Scientist: The target is an HMA domain-containing protein from Actinomycetota, or possibly one domain of it: MSTTTYQVQGMTCGHCVGSVSREVGRLEGVTRVEIELVPDGVSTVTVTSAAPLETTQVALAVAEVGYELTGALS

The starting design is an 88-residue minibinder: WSPRSRRLRRKVDEAFRYIDEYLKGVLSGRNPSEELFEKALRLADEAERAIEKEDENGAFIEDFERLKRLKSLLFRTRMRLLERLAAQ

Co-folded model of the target and the binder:
Amino acid sequence: MSTTTYQVQGMTCGHCVGSVSREVGRLEGVTRVEIELVPDGVSTVTVTSAAPLETTQVALAVAEVGYELTGALS
Amino acid sequence: WSPRSRRLRRKVDEAFRYIDEYLKGVLSGRNPSEELFEKALRLADEAERAIEKEDENGAFIEDFERLKRLKSLLFRTRMRLLERLAAQ
């Protein structure tokens, strides 16, 4: 079980949160996605998965919604 | 899978590994080398060309599109690193 918290700047609404959660949740092995929205700031996306995810997979999933990862904390 | 398709798979996977190492490094606050950036980019370009030349049945179409997006992300991530270093 692996948990990683990614930073995303620029998310402003609940619709965006839902879209990011859905795209990241589709990644293989993901069991939980928790997002703390910080309007006008740095939001966090915490991903729980069976095995560590490749950073490229998460980065691409977030980019599909129109945002970018700006940091990662484990 | 044909021998050609297996070789393509390995070449694409190698490119993804180097891209991932660079992205993970920068996002985690480390300073990956310019040599790692250049190698990740070179491997991505080589994988793209190999797919164009050798993928006869379209099995690697999604990989090709992912490589394009990851190259753009590589450049933007490098810019973020350079800005961070300049602010020190």
């Amino acid at each position: 079980m692996s948990t990683t918290t990614y930073q995303v700047q620029g998310m402003t609404c609940g619709h965006c949160v839902g879209s990011v959660s859905r795209e990241v949740g589709r990644l293989e092995g993901v069991t939980r996605v928790e997002i703390e929205l910080v309007p006008d700031g740095v939001s966090t996306v915490t991903v729980t998965s069976a095995a560590p995810l490749e950073t490229t997979q998460v980065a691409l999933a977030v980019a599909e919604v129109g945002y970018e990862l700006t940091g990662a904390l484990s | 899978w044909s021998p050609r398709s297996r070789r393509l798979r390995r070449k694409v996977d190698e490119a993804f590994r180097y891209i991932d190492e660079y992205l993970k490094g920068v996002l985690s606050g480390r300073n990956p080398s310019e040599e790692l950036f250049e190698k990740a980019l070179r491997l991505a370009d080589e994988a793209e060309r190999a797919i164009e030349k050798e993928d006869e049945n379209g099995a690697f179409i999604e990989d090709f599109e992912r490589l394009k997006r990851l190259k753009s992300l590589l450049f933007r991530t490098r810019m973020r690193l350079l800005e961070r270093l300049a602010a020190q």

Where do they meet?

Colleague: Binder helices 1 and 3 face the target's loop residue E54, its helical residues T55, T56, A59, L60 and E64, and its strand from E68 to A72. All structures and outcomes here are computed predictions, with no experimental measurements behind them.

Scientist: In binder helix 1, D20 hydrogen-bonds to the backbone of target T55 and T56, and L23 rests against T56. Is D20F with L23F favourable or unfavourable for binding?

Colleague: Unfavourable, as predicted, so the start remains the incumbent, our best so far. No reliable bound arrangement emerges. Phenylalanine cannot make aspartate's hydrogen bonds, though either ring could be responsible.

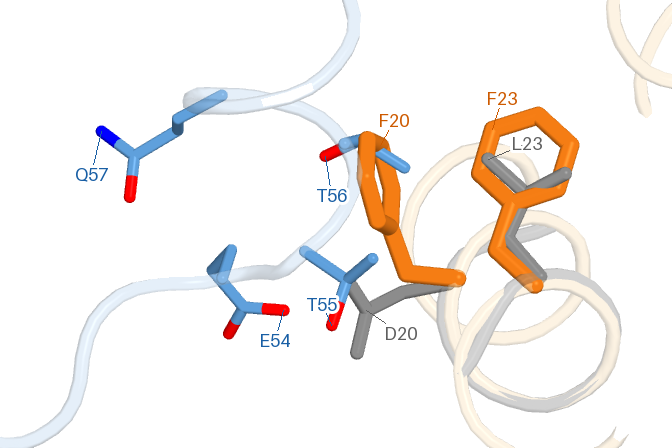
D20F and L23F overlaid on the earlier pose near target E54 to Q57, with old side chains gray, new ones orange and target residues blue. In every panel, a dashed line is a polar contact in that particular model; the text goes by what most predictions agree on, which may be fewer bonds.

Scientist: What's the verdict on L23V alone, shortening that leucine against target T56?

Colleague: Favourable: predicted binding improves greatly, making this the incumbent. Valine still touches T56, which gains a hydrogen bond from binder D20 and packing from binder L73. Binder K24 reaches target T55, although R80 loses its salt bridge to target E68. The smaller side chain may let its neighbours settle closer.

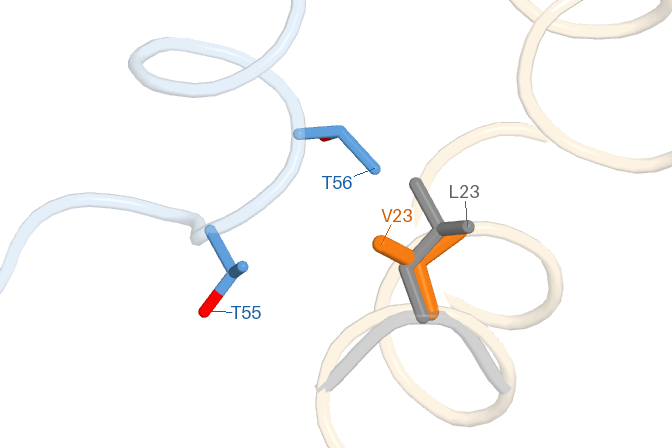
L23V beside target T55 and T56.

Scientist: In binder helix 3, R66 grazes target L60, while R69 lies against L60 and forms a salt bridge with E64. Does binding get worse or better with R66T and R69K?

Colleague: Better, the prediction says, and both swaps carry forward. T66 still grazes L60, and K69 keeps the salt bridge. The contacts don't explain the gain.

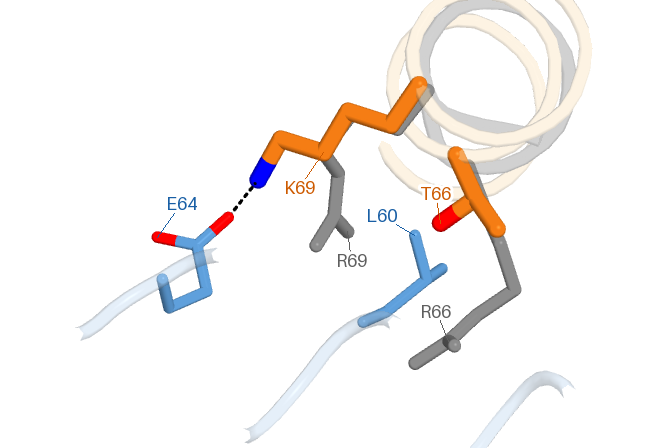
R66T and R69K near target L60 and E64.

Scientist: Binder F16, in helix 1, has no stable contact, and L73, in helix 3, touches target T56 and A59. Is F16R with L73F favourable or unfavourable?

Colleague: Favourable in the model, and this mutant becomes the incumbent. R16 brushes target T56 and L60, while F73 lies against A59 and E68. Binder V23 shifts from target T56 to T55, where binder K24 loses its packing. The ring may span the target's helix and strand, and arginine may suit the acidic surroundings, but their effects can't be separated.

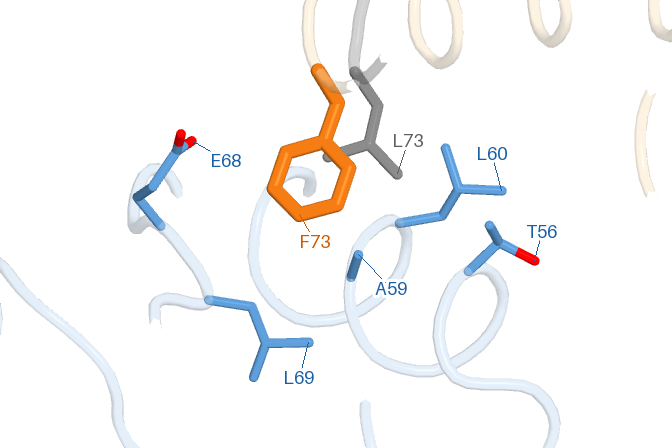
L73F among target T56, A59, L60, E68 and L69.

Scientist: Binder D20 makes its hydrogen bonds close to the like charge of target E54. R76, in helix 3, packs and forms a salt bridge with target E68. What's the verdict on D20K with R76H?

Colleague: Unfavourable, with far weaker predicted binding and no dependable pose. Lysine probably cannot replace the backbone bonds, and the shorter, mostly neutral histidine is a poor partner for E68.

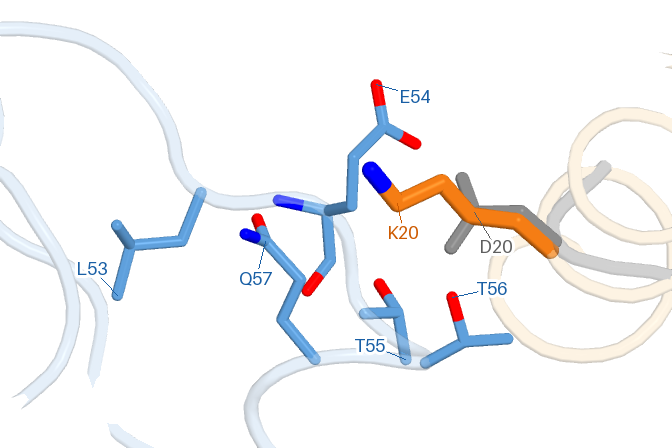
D20K overlaid on the earlier pose near target L53 to Q57.

Scientist: Suppose R76H, at that E68 contact, comes with V23R, where the binder's valine touches target T55. Worse or better?

Colleague: Much worse, most likely. The model cannot place the binder with confidence. Arginine may crowd a tight spot, though R76H could account for the loss here too.

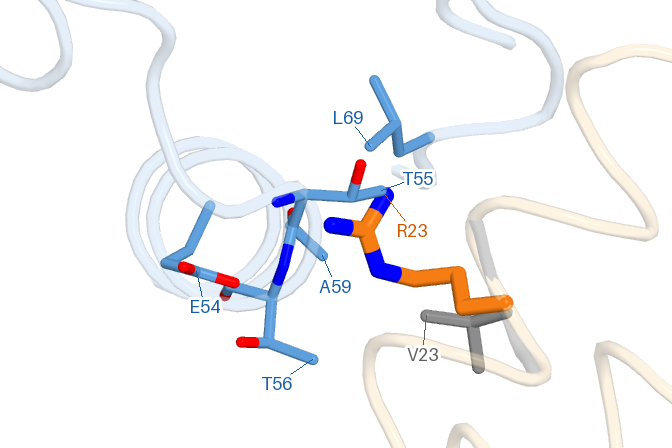
V23R overlaid on the earlier pose near target E54, T55, T56, A59 and L69.

Scientist: Binder L70 sits against target T56 and L60, and F73 against A59 and E68. Is L70Y with F73W favourable or unfavourable?

Colleague: Strongly unfavourable, by prediction. The pose is too uncertain to give new contacts, but two enlarged side chains on one face could keep helix 3 from seating.

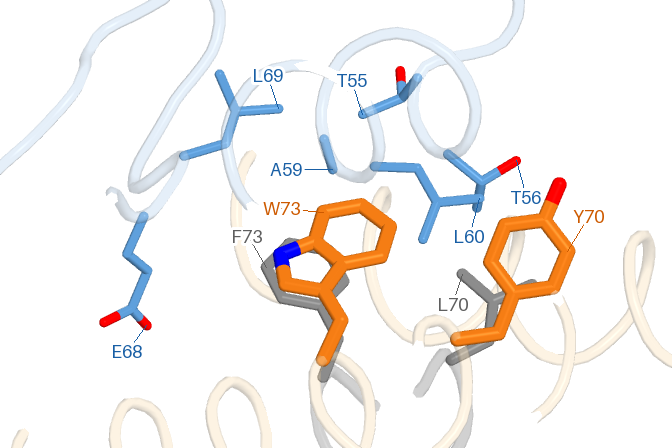
L70Y and F73W near target T56, A59, L60 and E68.

Scientist: Further along helix 3, binder R80 leans on target T70. What's the verdict on R80P?

Colleague: Unfavourable, with much weaker binding expected. Proline makes no lasting contact, and binder V23 loses target T55. Besides removing arginine's reach, proline lacks a backbone amide hydrogen and probably disturbs the helix.

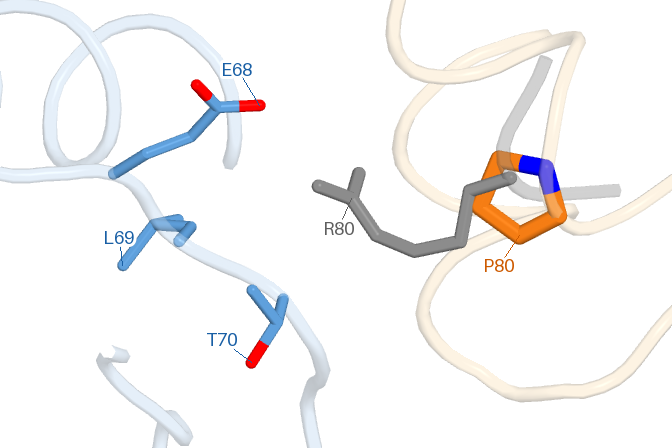
R80P beside target E68, L69 and T70.

Scientist: In binder helix 1, L27 covers target L69, T70 and G71 and shares a backbone hydrogen bond with A72, which binder S28 just brushes. Is binding worse or better with L27K and S28D?

Colleague: Far worse, as modelled, with no trustworthy placement. Putting charges where leucine covers the strand plausibly costs nonpolar packing, though neither swap is isolated.

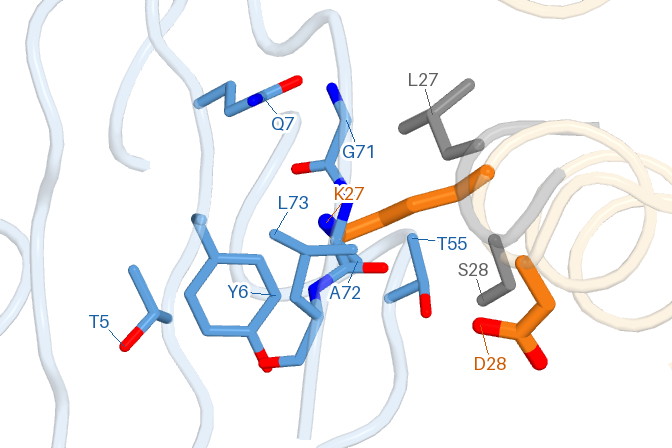
L27K and S28D overlaid on the earlier pose near target T5 to Q7, T55 and G71 to L73.

Scientist: Binder K24, in helix 1, only skims target T55, while R76 pairs with target E68. Is K24L with R76K favourable or unfavourable?

Colleague: The prediction is strongly unfavourable. L24 packs against T55, but K76 finds no steady partner, and binder V23 and F73 lose target T55 and E68 respectively. Positive charge alone may not replace arginine's longer reach and forked tip, although K24L could contribute.

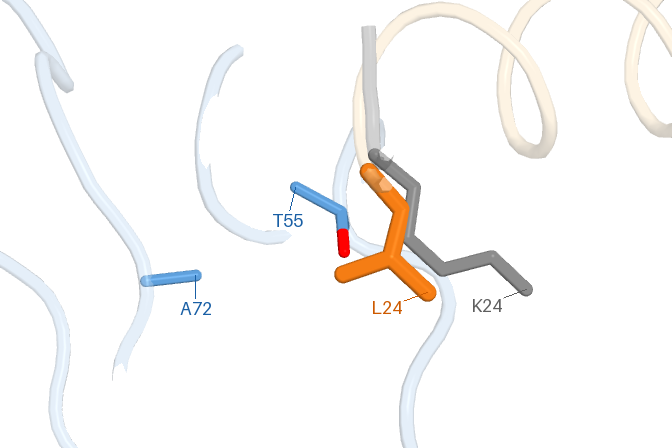
K24L near target T55 and A72.

Scientist: Binder R16 lightly touches target T56 and L60, and binder L70 packs against both. What's the verdict on R16K with L70Q?

Colleague: Unfavourable: computed binding falls sharply. K16 has no consistent contact, while Q70 hydrogen-bonds to T56 but gives up leucine's packing. A polar bond may be poor compensation for covering L60, with the caveat that two residues change.

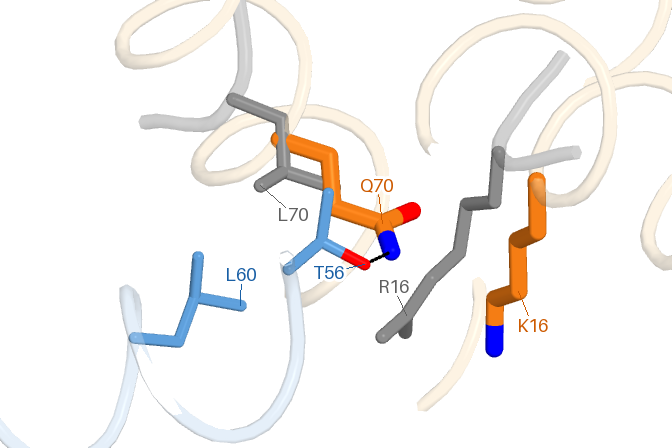
R16K and L70Q beside target T56 and L60.

Scientist: D20S changes the binder's hydrogen-bond partner for target T55 and T56, and L70M changes the leucine against T56 and L60. Together, worse or better?

Colleague: Much worse is the expectation, and the pose is unresolved. Serine may be too short to keep the bonds, and flexible methionine may fit less snugly than leucine.

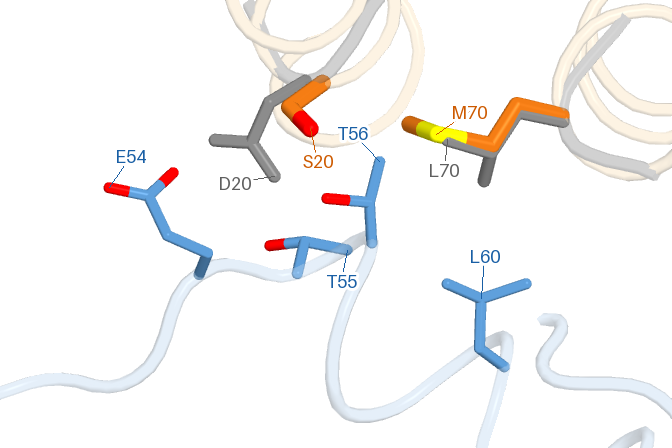
D20S and L70M overlaid on the earlier pose near target E54, T55, T56 and L60.

Scientist: Binder L27 lies along the target strand, and F73 meets target A59 and E68. Is L27I with F73K favourable or unfavourable?

Colleague: Heavily unfavourable in the model, which finds no convincing pose. Isoleucine branches nearer the backbone and may fit the strand poorly, while lysine gives up the ring's flat surface. Either could matter.

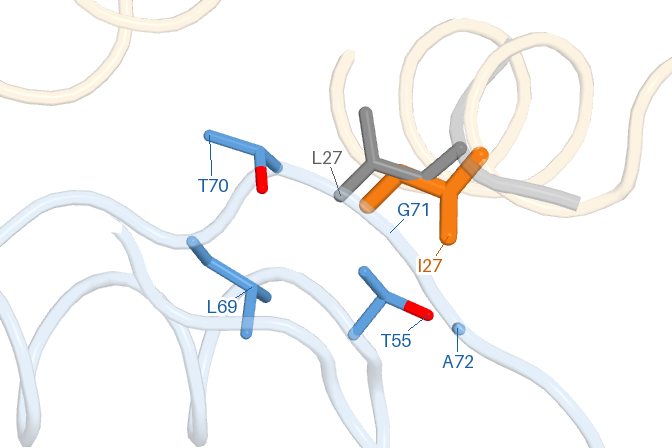
L27I overlaid on the earlier pose near target T55 and L69 to A72.

Scientist: Back at binder R80, against target T70, what's the verdict on R80N?

Colleague: Unfavourable, with a large predicted loss. N80 trades the T70 contact for a hydrogen bond to target E68. Binder F73 loses E68, and V23 slides from target T55 to T56. Taken with proline, this suggests that arginine's long reach helps position the binder.

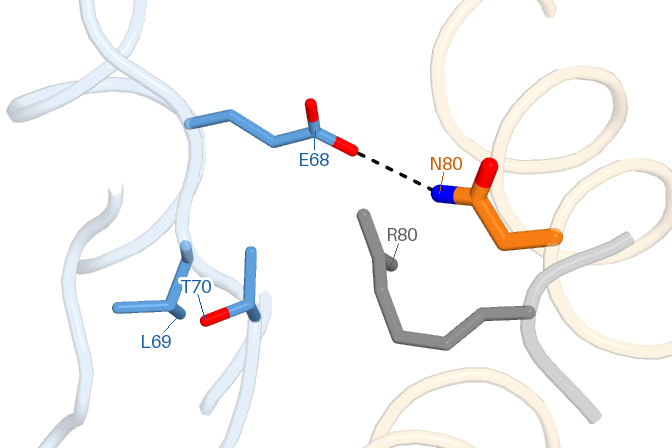
R80N beside target E68, L69 and T70.

Scientist: Does binding get worse or better with D20H alone, replacing the binder aspartate bonded to target T55 and T56?

Colleague: Far worse, according to the prediction, with no reliable pose. Aspartate probably accepts bonds from exposed backbone amides at the start of the target helix, a geometry the bulkier ring may not match.

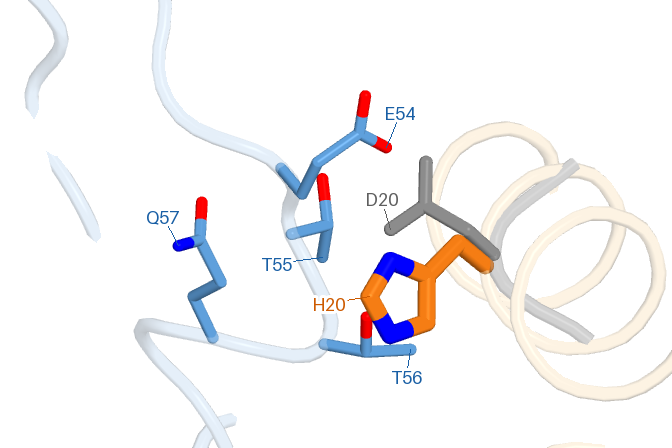
D20H overlaid on the earlier pose near target E54 to Q57.

Scientist: Is R76I, at the binder's salt bridge with target E68, favourable or unfavourable by itself?

Colleague: Very unfavourable, as computed. Isoleucine only grazes E68, binder F73 loses that contact, and V23 moves from target T55 to T56. As with histidine and lysine, the likely cost is losing arginine's pairing with the glutamate.

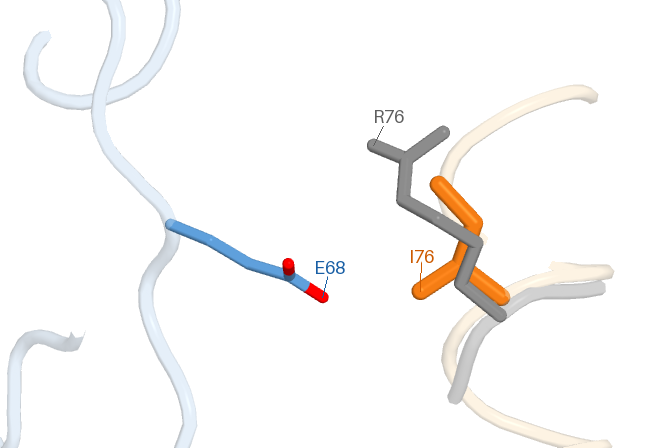
R76I beside target E68.

Scientist: What's the verdict on L70F, for the binder leucine resting on target T56 and L60?

Colleague: Unfavourable, with far weaker modelled binding. F70 spreads across target E54, T56, Q57 and L60. Binder R16 gains a salt bridge to E54, and R80 bonds to target L69's backbone. Yet binder D20 and V23 lose packing against T56 and T55 respectively. The ring may displace contacts that matter more than those it adds.

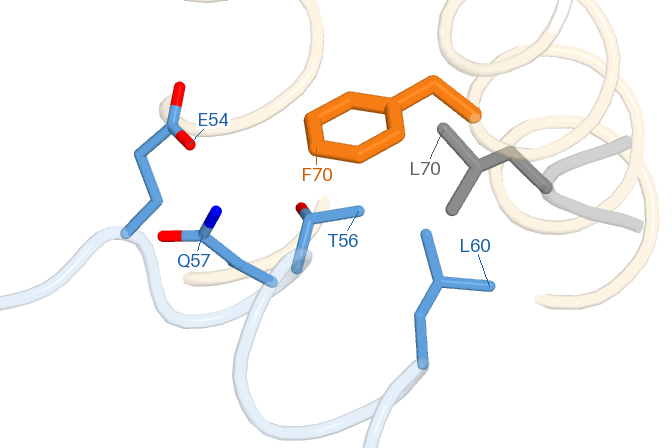
L70F among target E54, T56, Q57 and L60.

Scientist: Binder D20 bonds to target T55 and T56 beside E54, and S28 brushes target A72. Worse or better with D20N and S28A?

Colleague: Most likely neither: predicted binding is about the same, so the incumbent stays. N20 keeps the backbone bonds and gains a hydrogen bond to E54, but loses the additional bond to T56. A28 still brushes A72. Shape and hydrogen bonding seem to matter more than charge at position 20.

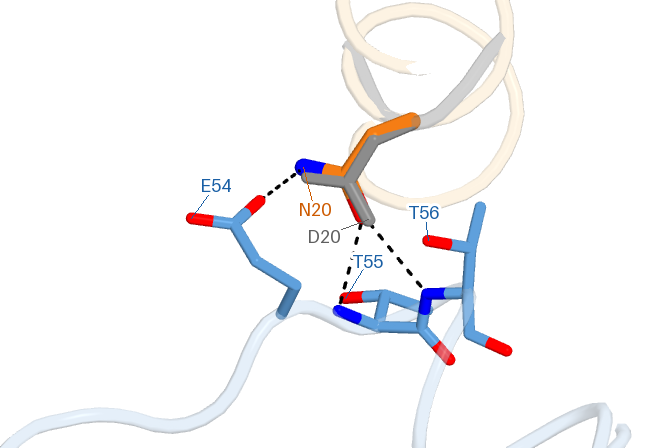
D20N beside target E54, T55 and T56.

Scientist: Which design comes out best overall?

Colleague: The one carrying F16R, L23V, R66T, R69K and L73F, with a confidently modelled interface and far better predicted binding than the start: WSPRSRRLRRKVDEARRYIDEYVKGVLSGRNPSEELFEKALRLADEAERAIEKEDENGAFIEDFETLKKLKSFLFRTRMRLLERLAAQ

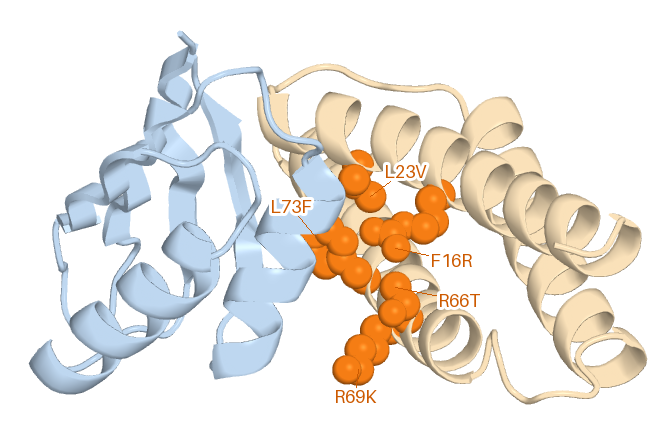
The final complex, with the target pale blue, the binder pale orange and side chains that differ from the start as orange spheres.

Scientist: What does this target want from a binder?

Colleague: On binder helix 1, the predictions favour a compact hydrogen-bond acceptor at 20, aspartate or apparently asparagine, for the backbone of target T55 and T56. They also favour a small nonpolar valine at 23 and leucine at 27 against the strand.

On helix 3, they favour leucine at 70 against target T56 and L60, phenylalanine at 73 over A59 and E68, lysine at 69 for E64, and arginines at 76 and 80 for E68 and T70. Support for binder R16, L27, T66, K69 and F73 comes only from paired swaps.

They argue against rings at 20 or 70, bulk at 23, charges around 27 and shorter replacements for R76 or R80. Extra contacts seem to help little when they unsettle the fit around target T55 and T56.